# Mutating a nanobody against a HicB-like antitoxin

The starting design is a 122-residue nanobody that sits across strands and a helix of its target, a HicB-like antitoxin domain-containing protein from Bacteria candidate phyla.

Target sequence: MQLNLTSQIWKEGKMYVSYNPELDISTCGRTLNEAKKNLKEAIEAFLEEAEKMGTLKQILKESGFVLEKRKWQAPEFLGWERIPIAI

Starting design: QVQLQESGGGLVQAGGSLRLSCAKSGRTSGLSAMGWFRQAPGKEREFVAAINFINGRTNYADSVKGRFTILRDKGMNTAYLQMNSLEPEDTAVYYCAAGIVRRGRGELYIFWGQGTQVTVSS

Co-folded model of the target and the binder:
Amino acid sequence: MQLNLTSQIWKEGKMYVSYNPELDISTCGRTLNEAKKNLKEAIEAFLEEAEKMGTLKQILKESGFVLEKRKWQAPEFLGWERIPIAI
Amino acid sequence: QVQLQESGGGLVQAGGSLRLSCAKSGRTSGLSAMGWFRQAPGKEREFVAAINFINGRTNYADSVKGRFTILRDKGMNTAYLQMNSLEPEDTAVYYCAAGIVRRGRGELYIFWGQGTQVTVSS
């Protein structure tokens, strides 16, 4: 199964924190590249375990994925922006 | 492919101390949550302690607060459980667990070790 998922990355102090909004999974690394790799591995471990347990379809449906022609489709990514806020 | 190896269990007299160790191996780099659970004979497995490697936060069951400390190495590969002032009621098989951090739903422990026996004699 092939999926294209979102990686959001921030620097928090010395750590790079990575987050996948589609599955709500977070991890970190000491470098940008490490945080990217760690997030991919966390997602893979989660989905592989879910498949073994027979819960994969339920998890994907609850996360907003849609099954079309026997391929799971992630929620459609439309973009990002930074919104300035004053309070 | 992910394996968790506990060590450090054994027999100790009441009031004594033990340090458990759990090392992750395999495809573990994304697993940012580790914890310890225990199960006494005839009882359900219960939470003992956990650490979130992203922010360093720890959490403890009320029954072990002040006596047990969860510790980590600098990476995300090893967690320790320092157990002080042990009581016979702490006798159980102790399991290491590793998993993922979720921002909205909390930690999910996916992988479990074989367990290590801790026996506290009076």

All structures and binding outcomes here are computed predictions, not measurements. Numbering is sequential along each chain, without an antibody scheme, and residues belong to the binder unless labelled as the target's.

In the CDR3 loop, Val101 and Arg103 pair backbone to backbone with target Ser26 and Asp24, while Ile100, Leu108, Ile110 and Phe111 rest against the helix. From CDR1, Arg27 forms salt bridges with target Glu44 and Glu48. From CDR2, Ile54 lies on the strands.

1. This candidate combines I100M and R103A. Ile100 nestles against target Ile25, Ala42 and Phe46, while Arg103 touches target Tyr19 alongside its backbone pairing. If tested, it should come out far behind the running best, the starting design. No reliable bound arrangement emerges, so contacts cannot show which mutation is responsible.

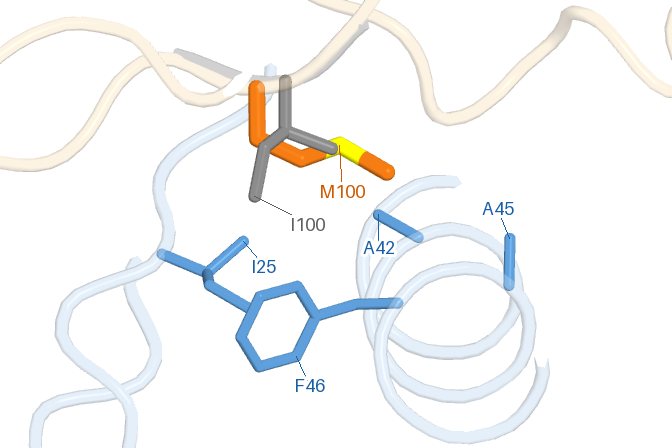
I100M beside target Ile25, Ala42, Ala45 and Phe46, with the old side chain gray, the new one orange and target residues blue. The close-ups each come from a single predicted structure, whose polar contacts are dashed; some don't hold up in repeat predictions, and the text doesn't count them.

2. I100V shortens the same isoleucine, and F111H replaces a ring touching target Ala45. Against the running best, the pair is predicted to make a far poorer binder. Its position on the target becomes uncertain. Both mutations remove hydrophobic surface, which may undermine packing on the helix.

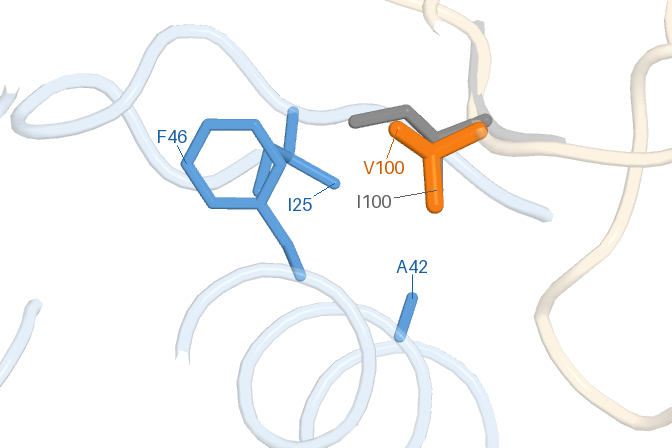
I100V with target Ile25, Ala42 and Phe46.

3. S32N enlarges a serine grazing target Ser26 and Thr27, and V101T adds a hydroxyl where the backbone pairs with target Ser26. Together they are expected to weaken binding greatly. The complex cannot be modelled confidently, leaving the cause unresolved.

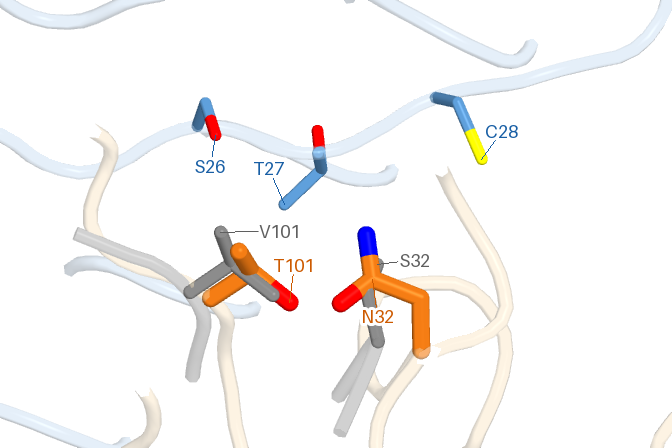
V101T and S32N with target Ser26, Thr27 and Cys28.

4. G104L adds a side chain where glycine's backbone hydrogen-bonds to target Asp24. In this variant, predicted recognition of the target is better, and it becomes the running best. Leu104 keeps the bond and packs against that aspartate, which also gains a bond from the Arg105 backbone. Replacing flexible glycine may steady the loop.

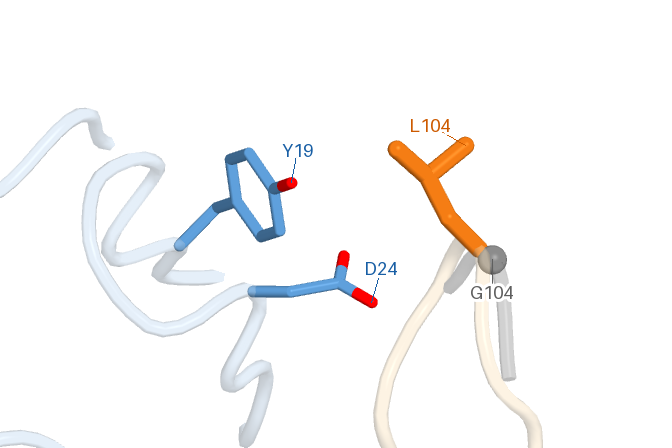
G104L with target Tyr19 and Asp24.

5. R102I replaces an arginine lying against target Asp24. It leaves the modelled hold on the target far looser than the running best's. No dependable placement is found, but a short, branched, neutral side chain plausibly suits this acidic neighbour less than a long, positive one.

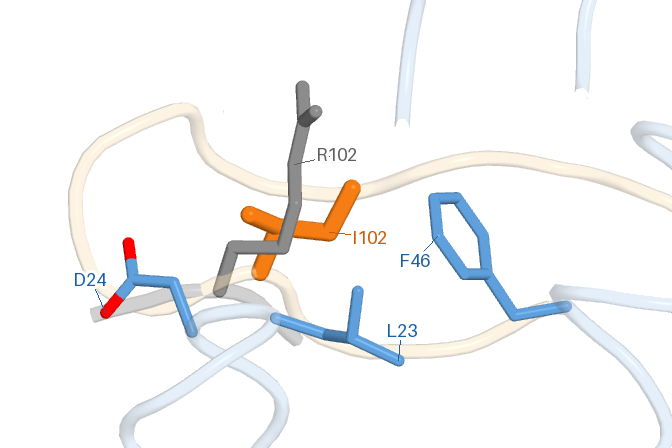
R102I with target Leu23, Asp24 and Phe46.

6. R27L replaces the arginine bridging to target Glu44 and Glu48, while R102K changes the one beside target Asp24. The call is that predicted binding is down. Leu27 only brushes target Glu41, whereas Lys102 contacts target Asp24 and Phe46 and bonds to the backbone of target Leu23. The lost salt bridges may outweigh these gains, though neither mutation is isolated.

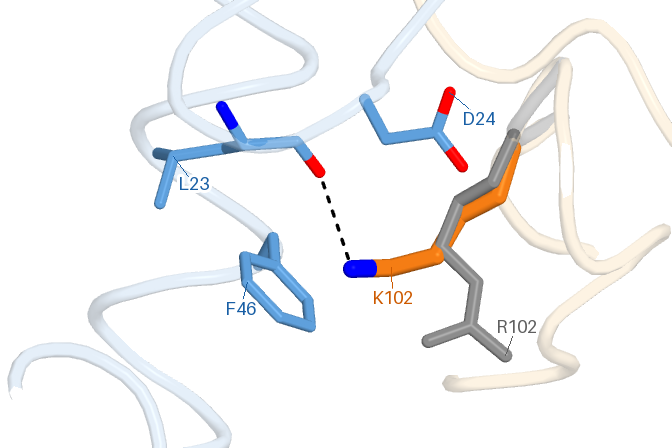
R102K with target Leu23, Asp24 and Phe46.

7. I54M alters a residue touching target Val17, Ser26, Thr27 and Cys28, and L104F alters one against target Asp24. If tested, this candidate should finish about level with the running best, which stays. Met54 loses only target Val17, and Phe104 keeps leucine's contacts. Both positions seem tolerant, unless opposing effects cancel.

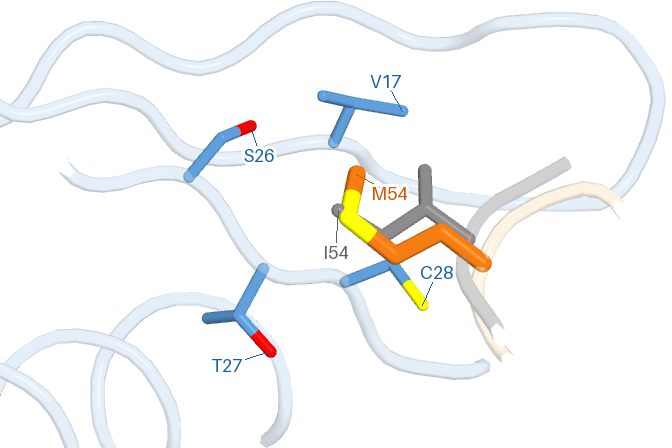
I54M with target Val17, Ser26, Thr27 and Cys28.

8. R27F replaces the salt-bridging arginine, and I110Y replaces an isoleucine now touching target Phe46 and Glu49. The pair is predicted to make a poorer binder than the running best. Tyr110 retains those contacts, but Phe27 merely skims target Glu41, and Phe111 leaves target Ala45. Lost charge pairing is a likely contributor.

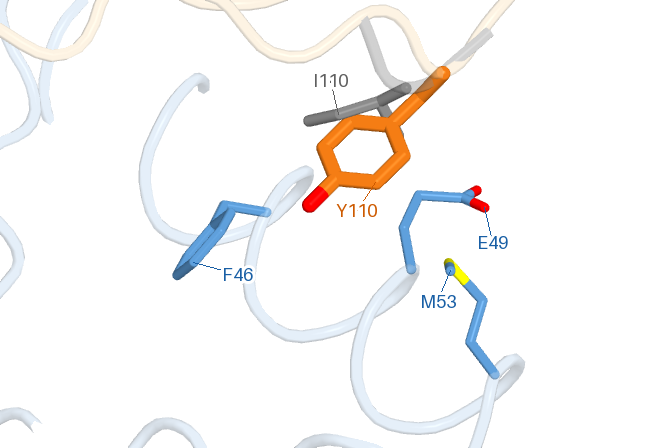
I110Y with target Phe46, Glu49 and Met53.

9. R27Y and I110W put different rings at the same two helix-facing positions. They are expected to weaken binding. Tyr27 leans on target Glu48 without a salt bridge, and Trp110 finds no lasting contact. Tryptophan may be too bulky here, though its effect cannot be separated from the missing arginine.

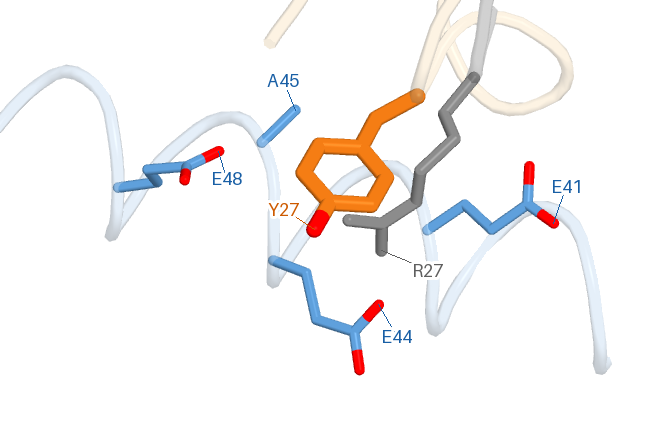
R27Y with target Glu41, Glu44, Ala45 and Glu48.

10. L104K changes the leucine against target Asp24, and I110L reshapes the side chain on target Phe46 and Glu49. Predicted recognition is better in this variant, and both mutations carry forward. Lys104 keeps its predecessor's contacts, and Leu110 settles on target Ala45 and Phe46 as Phe111 leaves the former. Ile100 picks up target Ala42, and Arg103 reaches target Trp10 and Ser26. Positive charge near the aspartate, rearranged packing or both may help.

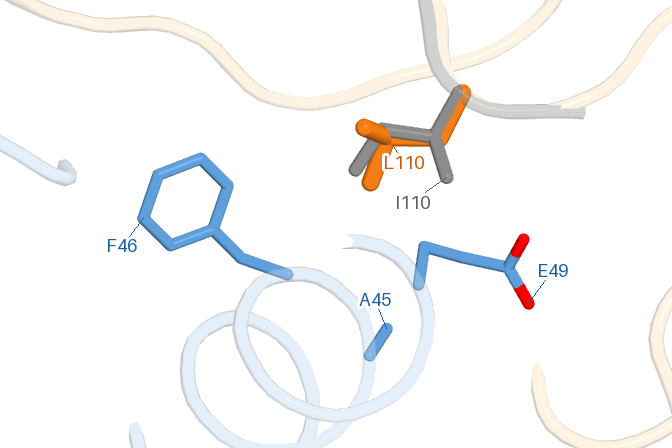
I110L with target Ala45, Phe46 and Glu49.

11. S32N, on its own, replaces a serine now hydrogen-bonded to target Thr27. It leaves the computed hold looser than the running best's. Asn32 barely reaches the strand, Gly30 loses its bond to target Thr27, and Ile54 slips off target Val17. The larger side chain probably crowds a close-fitting spot.

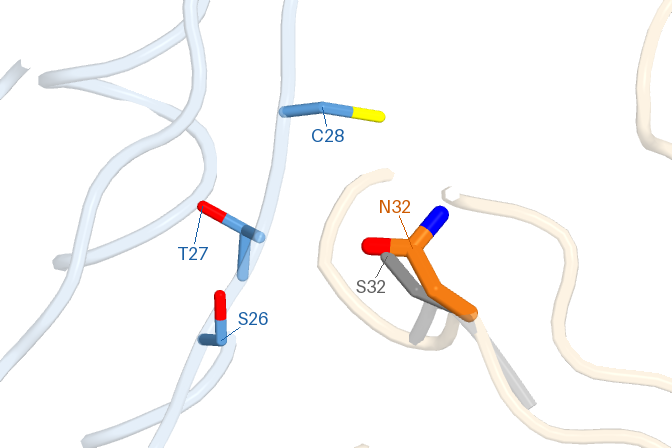
S32N with target Ser26, Thr27 and Cys28.

12. L108Y replaces a leucine resting on target Phe46. Here the call is for lower predicted binding. Tyr108 keeps that contact, but Arg27 trades its bridge to target Glu48 for one to target Glu41, and Arg105 loses its bond to target Asp24. Although Arg102 gains contacts, the larger ring may shift the binder unfavourably.

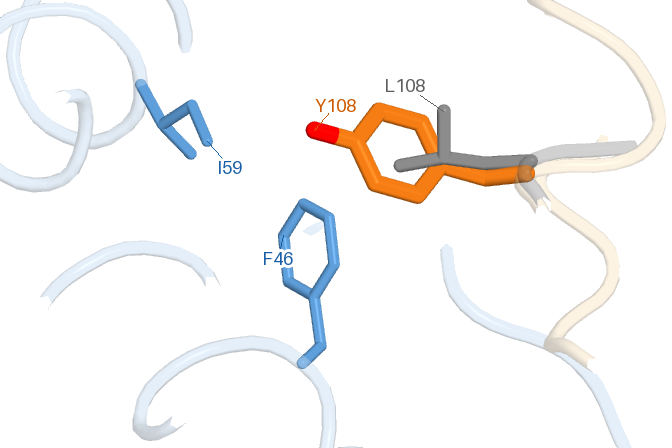
L108Y with target Phe46 and Ile59.

13. G30S and V101S change residues whose backbones bond to target Thr27 and Ser26, respectively. If tested, the pair should fall far behind the running best. Both bonds survive, and Ser30 presses on the helix, but Ser29 and Ser32 lose hydrogen bonds to target Glu41 and Thr27, and Arg103 loses its backbone pairing. Crowding at position 30, or losing valine's preference for extended backbone, could explain this.

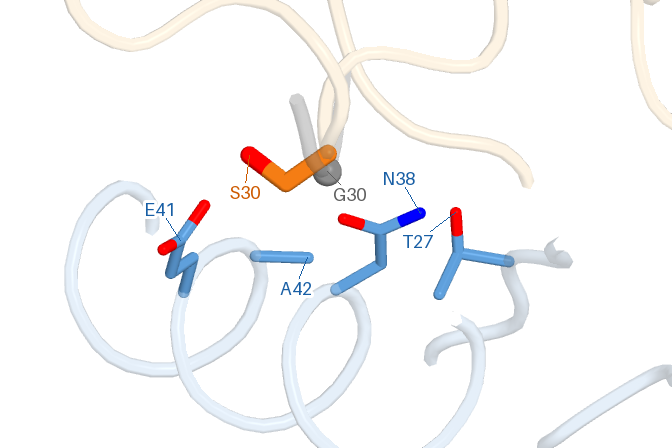
G30S with target Thr27, Asn38, Glu41 and Ala42.

14. S29F replaces a serine hydrogen-bonded to target Asn38 and Glu41. It is predicted to leave binding essentially unchanged, and is not kept. Phe29 makes only glancing contacts, while Phe111 returns to target Ala45. The serine's bonds may add little, or the regained packing may compensate.

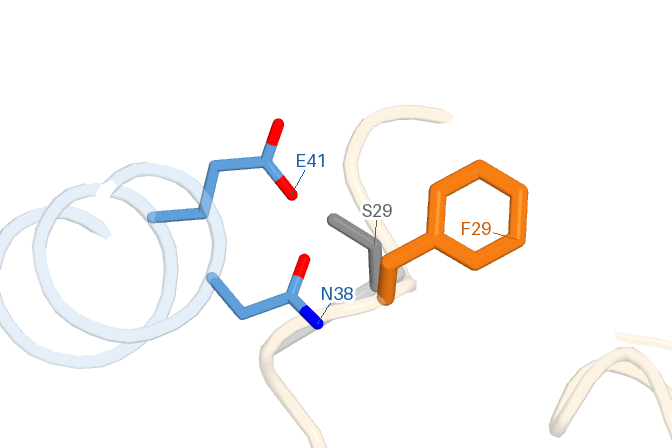
S29F with target Asn38 and Glu41.

15. S32A removes the hydroxyl bonded to target Thr27, and L110M replaces the leucine on target Ala45 and Phe46. The pair is expected to improve binding and becomes the running best. Ala32 fits against target Thr27, and Met110 spans target Phe46 and Glu49, although Ile100 and Phe111 give up some helix contact. A compact alanine and a flexible methionine may fit more comfortably, but neither can be credited alone.

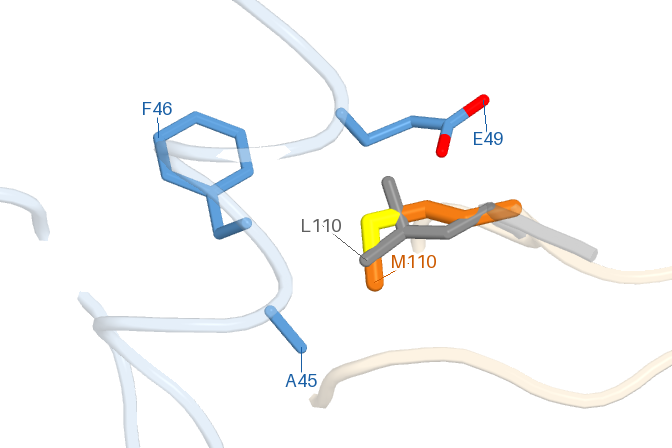
L110M with target Ala45, Phe46 and Glu49.

16. R27Y again replaces the arginine paired with target Glu44 and Glu48, while F111N replaces a ring now just grazing target Glu49. In this variant, modelled recognition is poorer. Tyr27 touches the helix only lightly, and Asn111 has no stable partner. The lost salt bridges are the likelier cause, since every candidate lacking Arg27 has fallen behind.

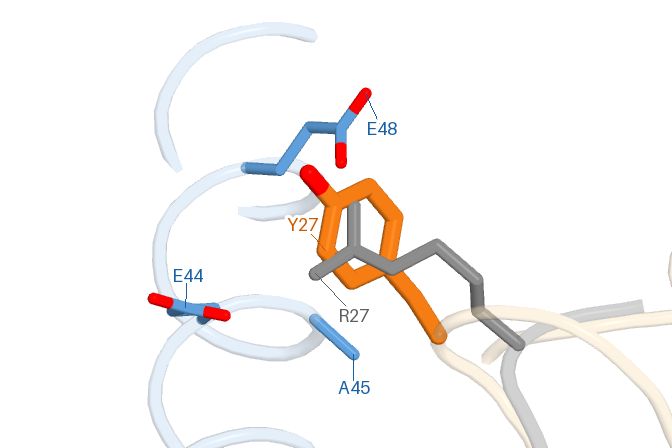
R27Y with target Glu44, Ala45 and Glu48.

17. R103V shortens a side chain on target Tyr19 and Ser26, and K104N removes a charge beside target Asp24. They leave the predicted hold about as it was, so the running best stands. Val103 still touches target Tyr19, both backbones still bond to target Asp24, and Asn104 adds a side-chain bond to it. Backbone contacts may matter more than charge here.

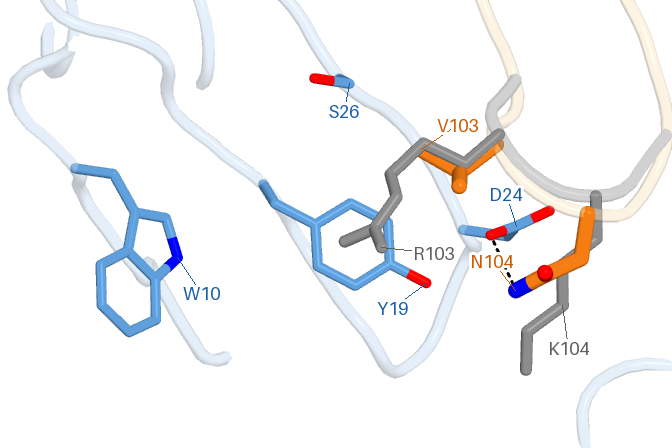
R103V and K104N with target Trp10, Tyr19, Asp24 and Ser26.

The overall best is candidate 15, which differs from the start by S32A, G104K and I110M. It is predicted to bind far better than the starting design, with a confidently modelled interface.

Final design: QVQLQESGGGLVQAGGSLRLSCAKSGRTSGLAAMGWFRQAPGKEREFVAAINFINGRTNYADSVKGRFTILRDKGMNTAYLQMNSLEPEDTAVYYCAAGIVRRKRGELYMFWGQGTQVTVSS

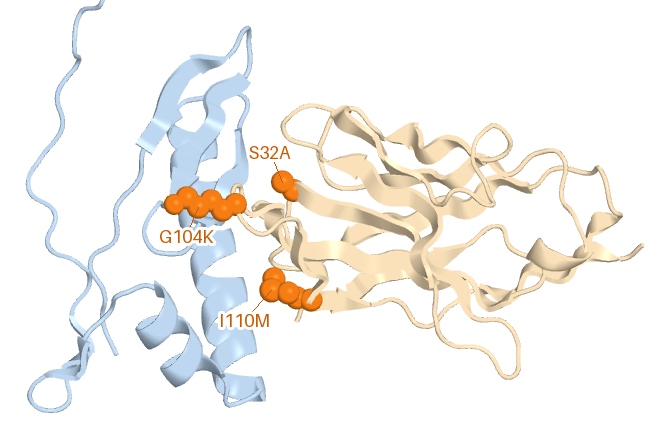
The final complex, with the target pale blue, the binder pale orange and side chains that differ from the start as orange spheres.

Against this target, the predictions favor a CDR3 whose backbone, from positions 101 to 105, runs along target Asp24 and Ser26. They favor arginine over isoleucine at 102 and a side chain over glycine at 104, where several chemistries appear acceptable. Around target Phe46, they favor non-aromatic hydrophobic residues: Ile100, Leu108, and methionine or leucine at 110. In CDR1, they favor Arg27 facing target Glu44 and Glu48, glycine at 30 and a small residue at 32. The preferences at 27, 30, 100 and 110 rest on paired mutations and are less certain. The changes to avoid are those that remove the charge at 27, crowd target Thr27, make Val101 polar, or put aromatic rings at 108 or 110.